An aspartate in a loop just beyond a helix was the most distinctive residue of the binding site on this HPF/RaiA family ribosome-associated protein from a Planctomycetota bacterium. The binder was an antibody Fv. All structures were computed, and the effect of each substitution was inferred from the predicted interface rather than measured.

Target sequence: MQENTMDIRIITRHLERTQELVDLATRRAGFAFARFDALVRGLEIRLDDTNGPRGGQGIACLARVHLANGGSMLVEASASSPEEGIARSISRLSGRVRRLATRRHEH

Starting design: VH: EVQLQQSGPVLVKPGASVKISCKASGYERTIRFLHWVRQSNGKSLEWIGRIWFFDGVTSYKHNFKDKASLTVDKSSSTAYMELHSLTSEDSAVYYCARNGGAYWGQGTTLTVSS VL: QAVVTQESALTTSPGETVTLTCRSSTGELTETYLANWVQEKPDHLFTGLIAGLSLRLPGVPARFSGSLIGDKAALTITGAQTEDEAIYFCALTSSNFSVFGGGTKLTVL

In silico complex, binder last:
């Protein structure tokens, strides 16, 4: 049993990992998953600047949610900034968790 | 696994205020809320409110807005609930819970007696 | 505010299947509220069982399952055991608050 697990991790590649970016991701995730608190074990967000100075939608964002039962879900998003990538990926991921949590299931 | 350790039982007179603690180890970087719930003798559970360890944002059930004040101390990983203007109707066991009720503290018995 | 209705008491026997239900007075469970199930055993021992409609939490025996039956959240114990004698609460959680049902006392004889 894990005794001291961080439940959100932000990992960056080819861009600076600032405290402001970590705080933004944490705040957005907390609001997006507030009512799903029992379902979510943790969240991982990976950001990579794949285009550098080319501009456009060169930020690749991968977000994974780990569910309380051991399962996980992954989404990908492209964005023009890390902040946009975080917002898009969290929004998509929370939508998938909502559908899982609210779908009817055959017995 | 995060352990939730609550302060001990409290006996007070009507009109008093008390502060109950809940130590929630492992909450250094979290998207989690800590919930407070009470159970009166012979009654169902009542949700009081929740607080986010990250920035202290709170939400309360309407009838507890003037009864309870929730705070956190991040340096000690401890949440507090202060209960105001106590009456005998506030006698109950008070719980903190995390992960939407997946994990609960051991409870703090509050007795308000003349 | 939502009112959460549960059976007050049910009796079953070891080996039988029993289903507990939970209903919201004001809305569909899927649009506003998520149902969570919590078990209370003697000496105020509370343990989460089911998150959302159907996700079994770690360490919870496989005989416990959650589902939606009509407009009710349901907790089913398949092959009840004597240690399942407890009070079971349904909690409906929205983005802003939670509401508990009155609890179902399950007796296993």
């Amino acid at each position: 049993m894990q005794e001291n697990t961080m439940d959100i991790r932000i990992i960056t590649r080819h861009l600076e990992r600032t405290q402001e970016l970590v705080d933004l991701a944490t705040r957005r995730a907390g609001f997006a998953f507030a009512r799903f608190d029992a379902l979510v074990r943790g969240l991982e967000i990976r950001l990579d600047d794949t285009n550098g100075p080319r501009g456009g939608q060169g930020i690749a964002c991968l977000a994974r949610v780990h569910l309380a039962n051991g399962g996980s879900m992954l989404v990908e998003a492209s964005a023009s900034s890390p902040e946009e990538g975080i917002a898009r990926s969290i929004s998509r991921l929370s939508g998938r968790v909502r559908r899982l949590a609210t779908r009817r299931h055959e017995h | 696994e995060v352990q939730l350790q609550q302060s001990g039982p409290v006996l007070v007179k009507p009109g008093a205020s008390v502060k109950i603690s809940c130590k929630a180890s492992g909450y250094e970087r979290t998207i989690r809320f800590l919930h407070w719930v009470r159970q009166s003798n012979g009654k169902s559970l009542e949700w009081i409110g929740r607080i986010w360890f990250f920035d202290g944002v709170t939400s309360y059930k309407h009838n507890f807005k003037d009864k309870a004040s929730l705070t956190v101390d991040k340096s000690s990983s401890t949440a507090y609930m202060e209960l105001h203007s106590l009456t005998s109707e506030d006698s109950a066991v008070y719980y903190c819970a995390r992960n939407g009720g997946a994990y609960w503290g051991q409870g703090t018995t509050l007795t308000v007696s003349s | 505010q939502a009112v959460v209705t549960q059976e007050s008491a049910l009796t079953t026997s070891p080996g039988e299947t029993v289903t507990l239900t939970c209903r919201s007075s004001t809305g569909e469970l899927t649009e506003t509220y998520l149902a969570n199930w919590v078990q209370e055993k003697p000496d105020h021992l509370f343990t989460g069982l089911i998150a959302g409609l159907s996700l079994r939490l770690p360490g919870v025996p496989a005989r416990f399952s959650g589902s939606l039956i009509g407009d009710k959240a349901a907790l089913t114990i398949t092959g009840a055991q004597t240690e399942d004698e407890a009070i079971y609460f349904c909690a409906l959680t929205s983005s802003n608050f939670s509401v508990f049902g009155g609890g179902t006392k399950l007796t296993v004889l």

Numbering runs sequentially along each chain. Binder residues are labelled heavy or light, and unlabelled residues belong to the target. Initially, the heavy chain met that aspartate, D37, together with D7 and the helix spanning D23 to F31. The light chain covered R35 to L39, A68, N69 and the region around T102.

## Heavy 32

Putting heavy R32H into CDR-H1 raised the predicted affinity. The arginine had formed salt bridges with D7 and D37. Histidine gave these up but hydrogen-bonded to D37 and retained the bonds to the backbone of D37, V40 and R41. Heavy H35 and the heavy F33 backbone also gained hydrogen bonds to D37, suggesting that the shorter side chain let its neighbours settle around the aspartate. This mutant became the best design so far.

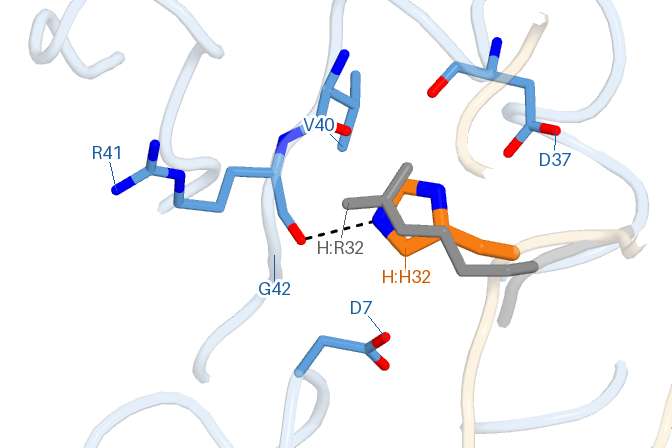
Heavy R32H beside D7, D37, V40 and R41, with the old side chain gray, the new one orange and target residues blue. In every panel, a dashed line is a polar contact in that particular model; the text follows the consensus of the predictions, so the two can differ.

## Heavy 26, 31 and 33 with light 57

Heavy G26D, I31V and F33L with light L57F greatly weakened the predicted affinity. The mutant could not be placed reliably on the target. Heavy I31 had rested against I8, A29 and G42, and heavy F33 against A34, whereas the other two positions were peripheral. Shrinking both hydrophobic side chains may have loosened CDR-H1, although no substitution was isolated.

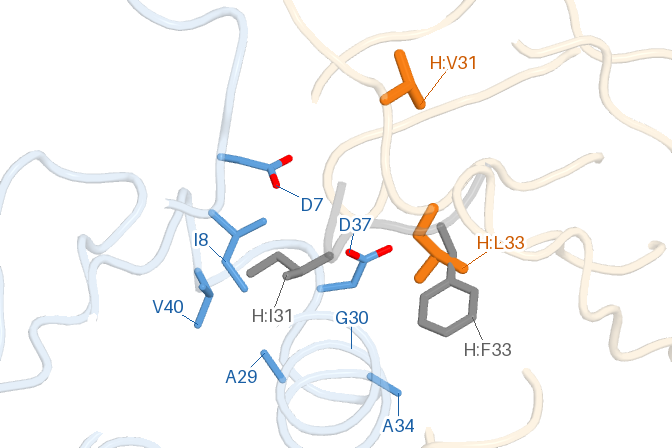
Heavy I31V and F33L, laid onto the earlier design's pose, near I8, A29, A34 and D37.

## Heavy 35, 50 and 54 with light 54

Heavy H35F, R50S and F54Y with light S54D placed the mutant far below the best design so far in predicted binding. No dependable pose emerged. Phenylalanine could not supply the hydrogen bond from heavy H35 to D37, one possible cause among several. Heavy F54 had lain along D23, T26 and R27, while the remaining positions had little or no contact.

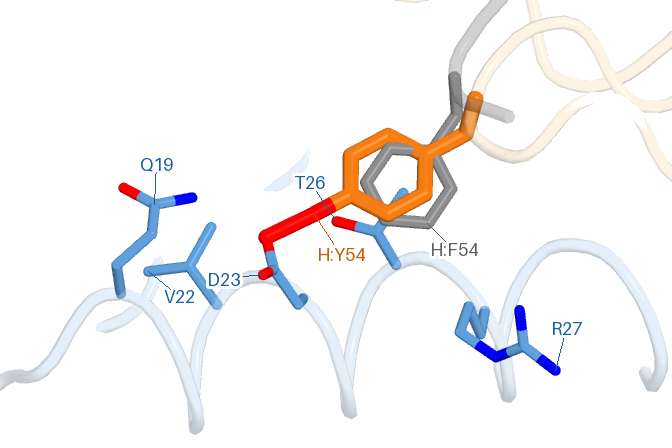
Heavy F54Y near D23, T26 and R27.

## Heavy 54 with light 34, 54 and 95

Heavy F54D with light L34P, S54Q and S95T made for a much worse predicted binder. Its position on the target was uncertain. Aspartate replaced a ring beside the acidic D23, and proline replaced a leucine that had covered R35, F36 and A101. Either could have been costly, since the two serines had made little contact.

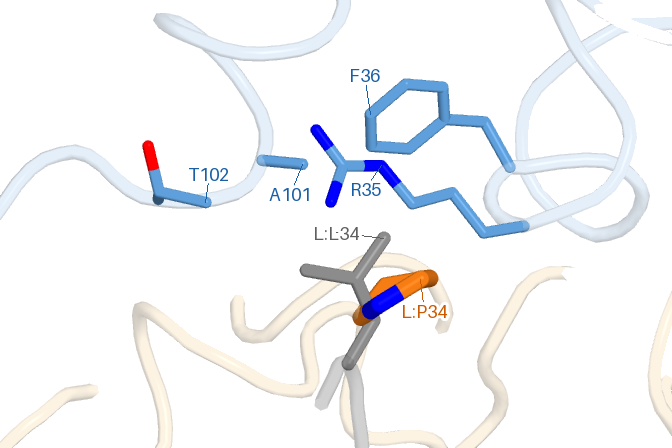
Light L34P near R35, F36 and A101.

## Light 31

The binder bearing light E31T was predicted to perform like the best design so far. This CDR-L1 position hydrogen-bonded to R35 through its backbone before and after, which probably explained the tolerance. The substitution was not retained.

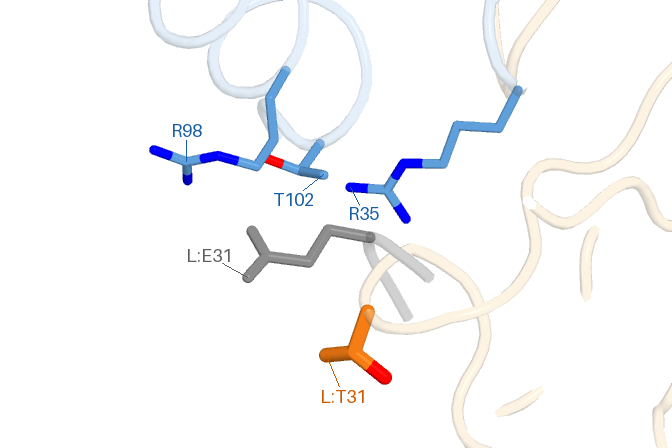
Light E31T near the target's R35, R98 and T102.

## Heavy 30 with light 58

With heavy T30R and light P58F, the predicted affinity fell. The arginine traded threonine's hydrogen bond to D7 for a backbone one, lay against M6 and I8, and paired with D23. Meanwhile heavy R29 lost I8 and V22, so the adjacent arginines may have competed for one surface. Light F58 bonded backbone to backbone with A68 and touched N69, but the pair was still discarded.

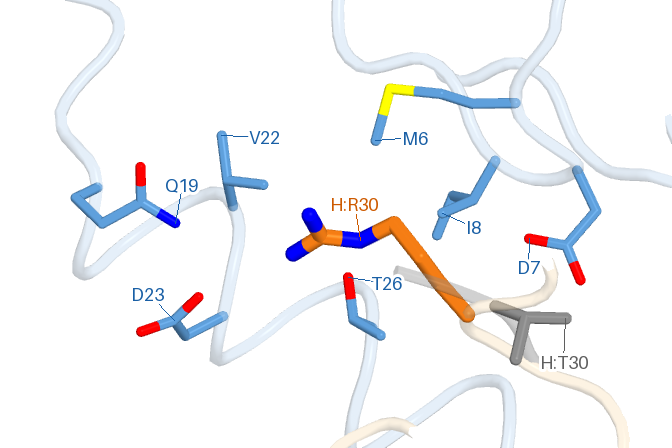
Heavy T30R near M6, D7, I8 and D23.

## Heavy 30, 50 and 99 with light 54

Introducing heavy T30R, R50A and N99I with light S54E lowered the predicted affinity sharply. The complex could not be modelled with confidence. Only heavy T30, bonded to D7, had made a firm contact, but the other substitutions could have disturbed the loops themselves.

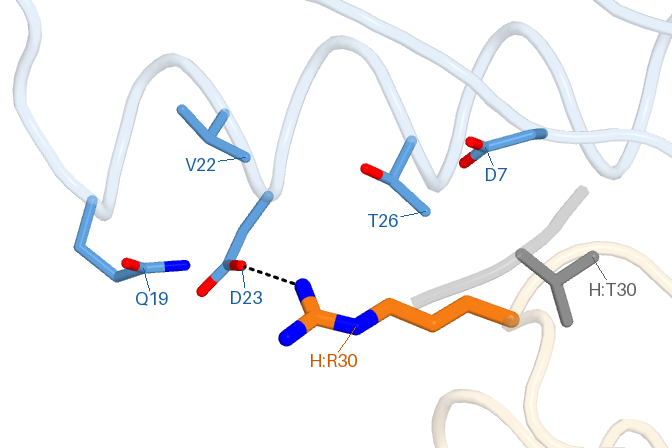
Heavy T30R near D7, V22, D23 and T26.

## Light 52 and 95

Light G52M with light S95E markedly weakened the predicted affinity. Where glycine had only grazed L39, methionine pressed against F36, L39 and A101. The glutamate merely brushed F31, A34 and R35. Across the interface, heavy H35 lost its bond to D37, and heavy I31 and H32 lost G42 and R41, respectively. The added bulk may have shifted the heavy chain out of position.

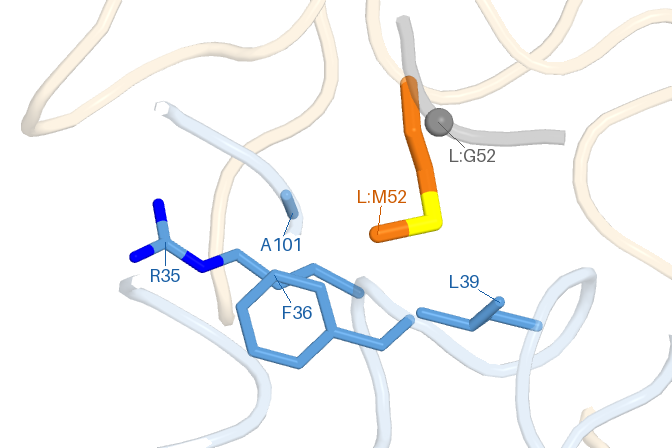
Light G52M near F36, L39 and A101.

## Heavy 100

Heavy G100I placed the mutant below the best design so far in predicted binding. This CDR-H3 position kept its backbone bond to D37, and heavy N99 gained bonds there. However, heavy H32 no longer packed against D37 and heavy F33 lost its backbone bond to it. A branched side chain apparently disturbed an arrangement that glycine allowed.

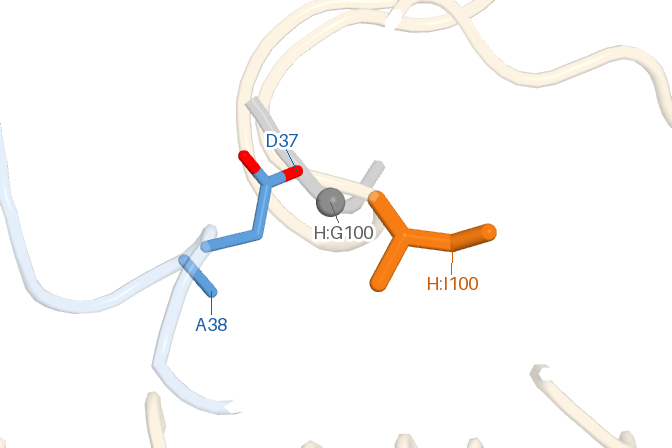
Heavy G100I beside D37 and A38.

## Heavy 29 with light 36, 55 and 56

Heavy R29Y with light N36L, L55I and R56N made for an essentially unchanged predicted binder. Tyrosine gave up the D23 salt bridge and I8 contact, but hydrogen-bonded to Q19, D23 and the D7 backbone while lying against V22 and T26. Light I55 kept L39 and N69 but lost A68, and the other two positions stayed marginal. Gains and losses may have cancelled, and none of the substitutions was kept.

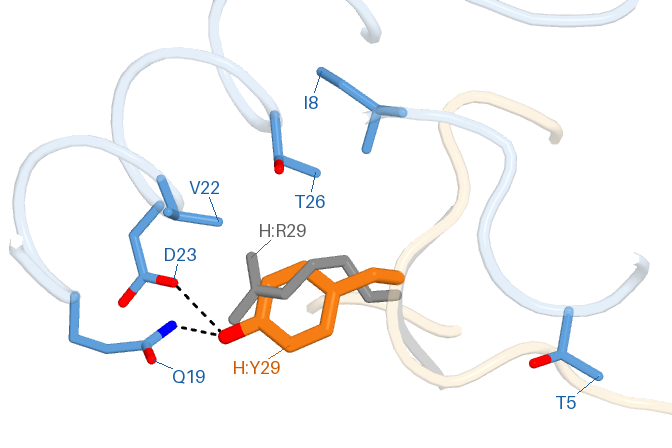
Heavy R29Y near Q19, V22, D23 and T26.

## Light 94

The binder bearing light S94L matched the best design so far in predicted affinity. Both side chains only skimmed R35, so the extra hydrophobic surface apparently found no partner. Serine was retained.

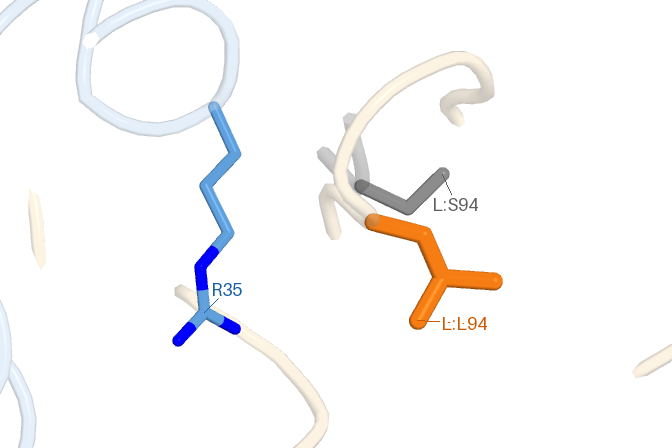
Light S94L beside R35.

## Heavy 30, 31 and 54 with light 94

With heavy T30Y, I31W and F54Y and light S94W, the predicted affinity fell steeply. Heavy Y30 lost the bond to D7 and found no lasting replacement. Heavy W31 contacted D7, I8, A29 and V40, while heavy R29 lost I8 and V22. Heavy Y54 hydrogen-bonded to D23 but left R27, and light W94 remained marginal. Crowding in CDR-H1 was a plausible but unisolated cause.

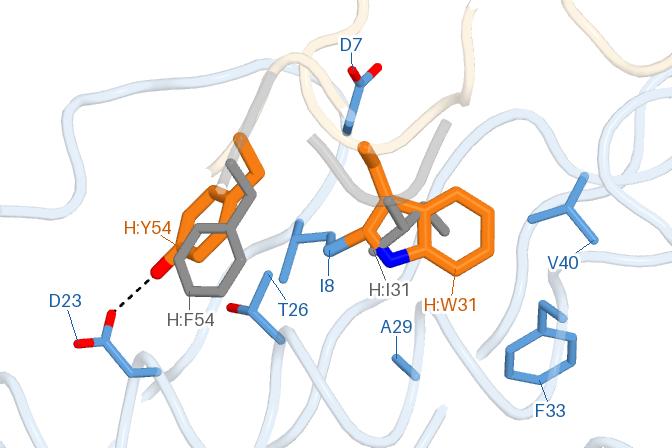
Heavy I31W and F54Y near I8, D23, T26, A29 and V40.

## Heavy 52

Putting heavy W52K into CDR-H2 reduced the predicted affinity. Tryptophan had covered T26, R27 and G30, whereas lysine made only glancing contact with the helix. The surface left open by G30 probably suited a flat ring better than a flexible, positive side chain near R27.

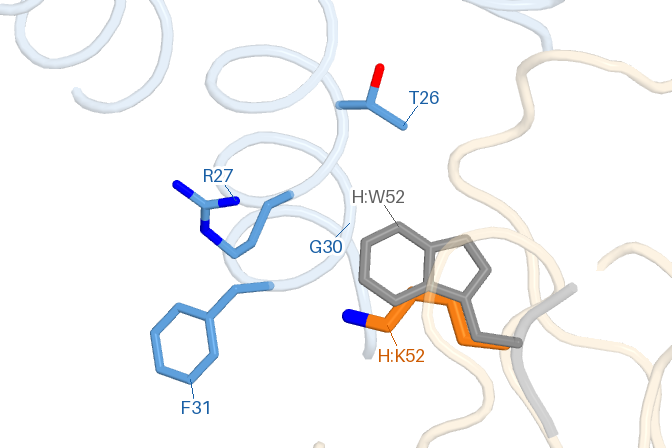
Heavy W52K near T26, R27, G30 and F31.

## Heavy 52 with light 95

Heavy W52F with light S95D improved the predicted affinity. Phenylalanine lost R27 but kept a ring against T26 and G30. In CDR-L3, aspartate turned serine's faint contact with R35 into a salt bridge, which the longer glutamate had not formed in its earlier combination. The individual contributions were not separated, and both substitutions were carried forward.

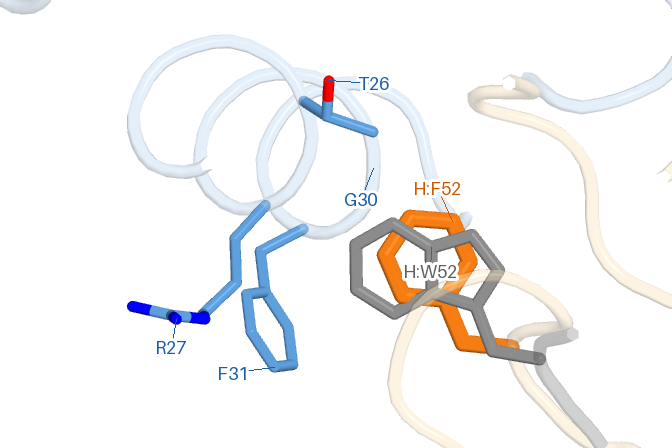
Heavy W52F near T26, R27, G30 and F31.

## Heavy 33 and 53 with light 93 and 94

Heavy F33Y and F53L with light T93V and S94A placed the mutant above the best design so far in predicted binding. Tyrosine preserved the contacts with G30, A34 and D37 and added a hydrogen bond to the G30 backbone. Heavy L53 stayed off the target, light V93 still leaned on R35, and light A94 remained peripheral. The new bond was a plausible contributor, but all four substitutions were tested and adopted together.

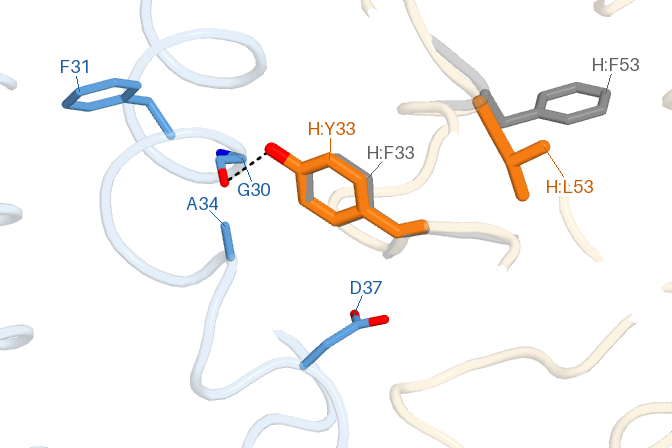
Heavy F33Y and F53L, shown with G30, F31, A34 and D37.

## Light 53

Light L53V made for a predicted binder of about the same strength. The shorter CDR-L2 side chain lost T102 and scarcely reached A101. New backbone bonds from light T32 to R35 and light G70 to R104 may have compensated. Leucine was kept.

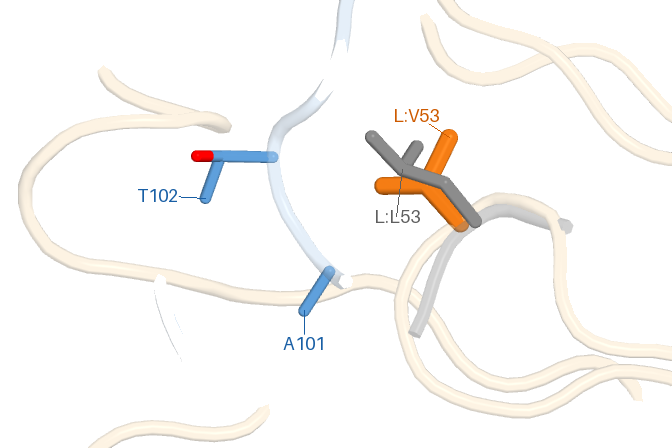
Light L53V near A101 and T102.

## Heavy 55

The binder bearing heavy D55Q performed like the best design so far in the prediction. By this stage the aspartate only grazed R27, so there was apparently little to lose. Glutamine rested against R27 without evident benefit and was not adopted.

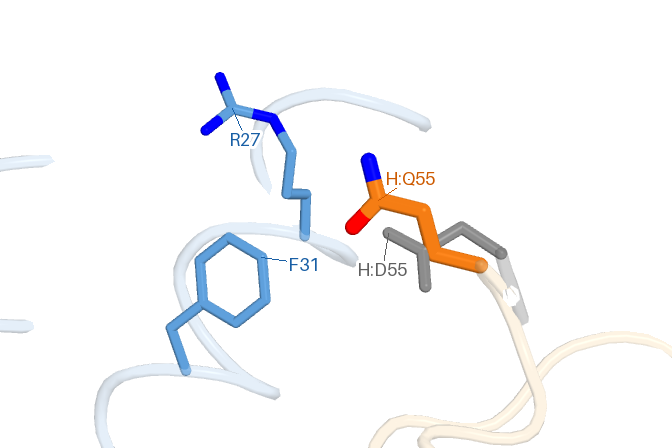
Heavy D55Q near R27 and F31.

## Heavy 29 and 33 with light 34 and 53

With heavy R29K and Y33D and light L34E and L53I, the predicted affinity dropped greatly. No credible pose remained. Carboxylates replaced the ring beside D37 and the leucine against F36 and A101, plausibly adding repulsion and removing packing. Heavy R29 had also engaged D7, I8, V22, D23 and T26, and light L53 had touched T102, so the cause could not be assigned.

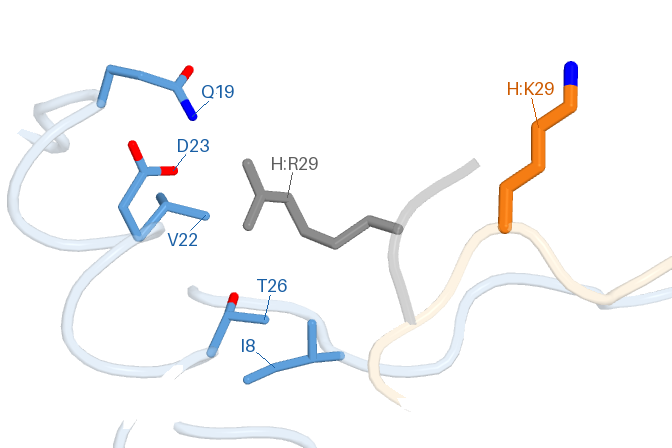
Heavy R29K, laid onto the earlier design's pose, near I8, V22, D23 and T26.

## The resulting design

The best design overall carried heavy R32H, F33Y, W52F and F53L with light T93V, S94A and S95D. Its interface was modelled with confidence, and it was predicted to bind far better than the starting design.

Final design: VH: EVQLQQSGPVLVKPGASVKISCKASGYERTIHYLHWVRQSNGKSLEWIGRIFLFDGVTSYKHNFKDKASLTVDKSSSTAYMELHSLTSEDSAVYYCARNGGAYWGQGTTLTVSS VL: QAVVTQESALTTSPGETVTLTCRSSTGELTETYLANWVQEKPDHLFTGLIAGLSLRLPGVPARFSGSLIGDKAALTITGAQTEDEAIYFCALVADNFSVFGGGTKLTVL

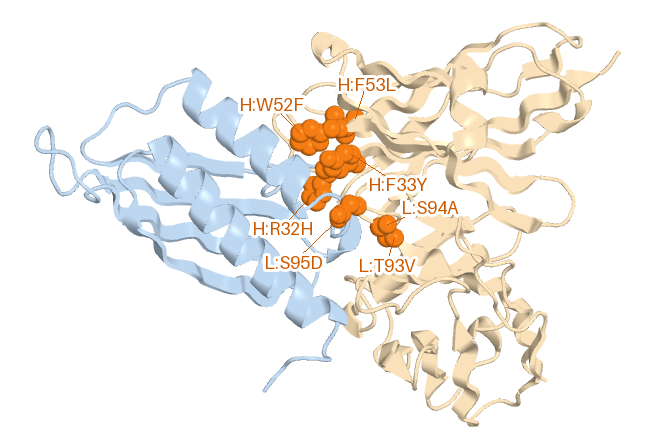
The whole final complex, with the target pale blue, the binder pale orange and side chains differing from the start as orange spheres.

The predictions favored surrounding D37 with hydrogen bonds from histidines at heavy 32 and 35 and the backbones of heavy 33 and 100, with glycine preferred at the last. Along the helix, they favored rings at heavy 33, 52 and 54, with tyrosine at heavy 33 reaching the G30 backbone. Near D7 and I8, the preferred designs kept heavy T30 and I31 beside a long residue at heavy 29 able to bond to D23. On the light chain, they paired R35 with aspartate at light 95 and kept aliphatic side chains at light 34 and 55 against F36 and L39.

The predictions disfavored lysine at heavy 52 and isoleucine at heavy 100. Less certainly, because these occurred only in combinations, they also argued against bulk at heavy 30, heavy 31 or light 52, and against acidic residues at heavy 33, heavy 54 or light 34.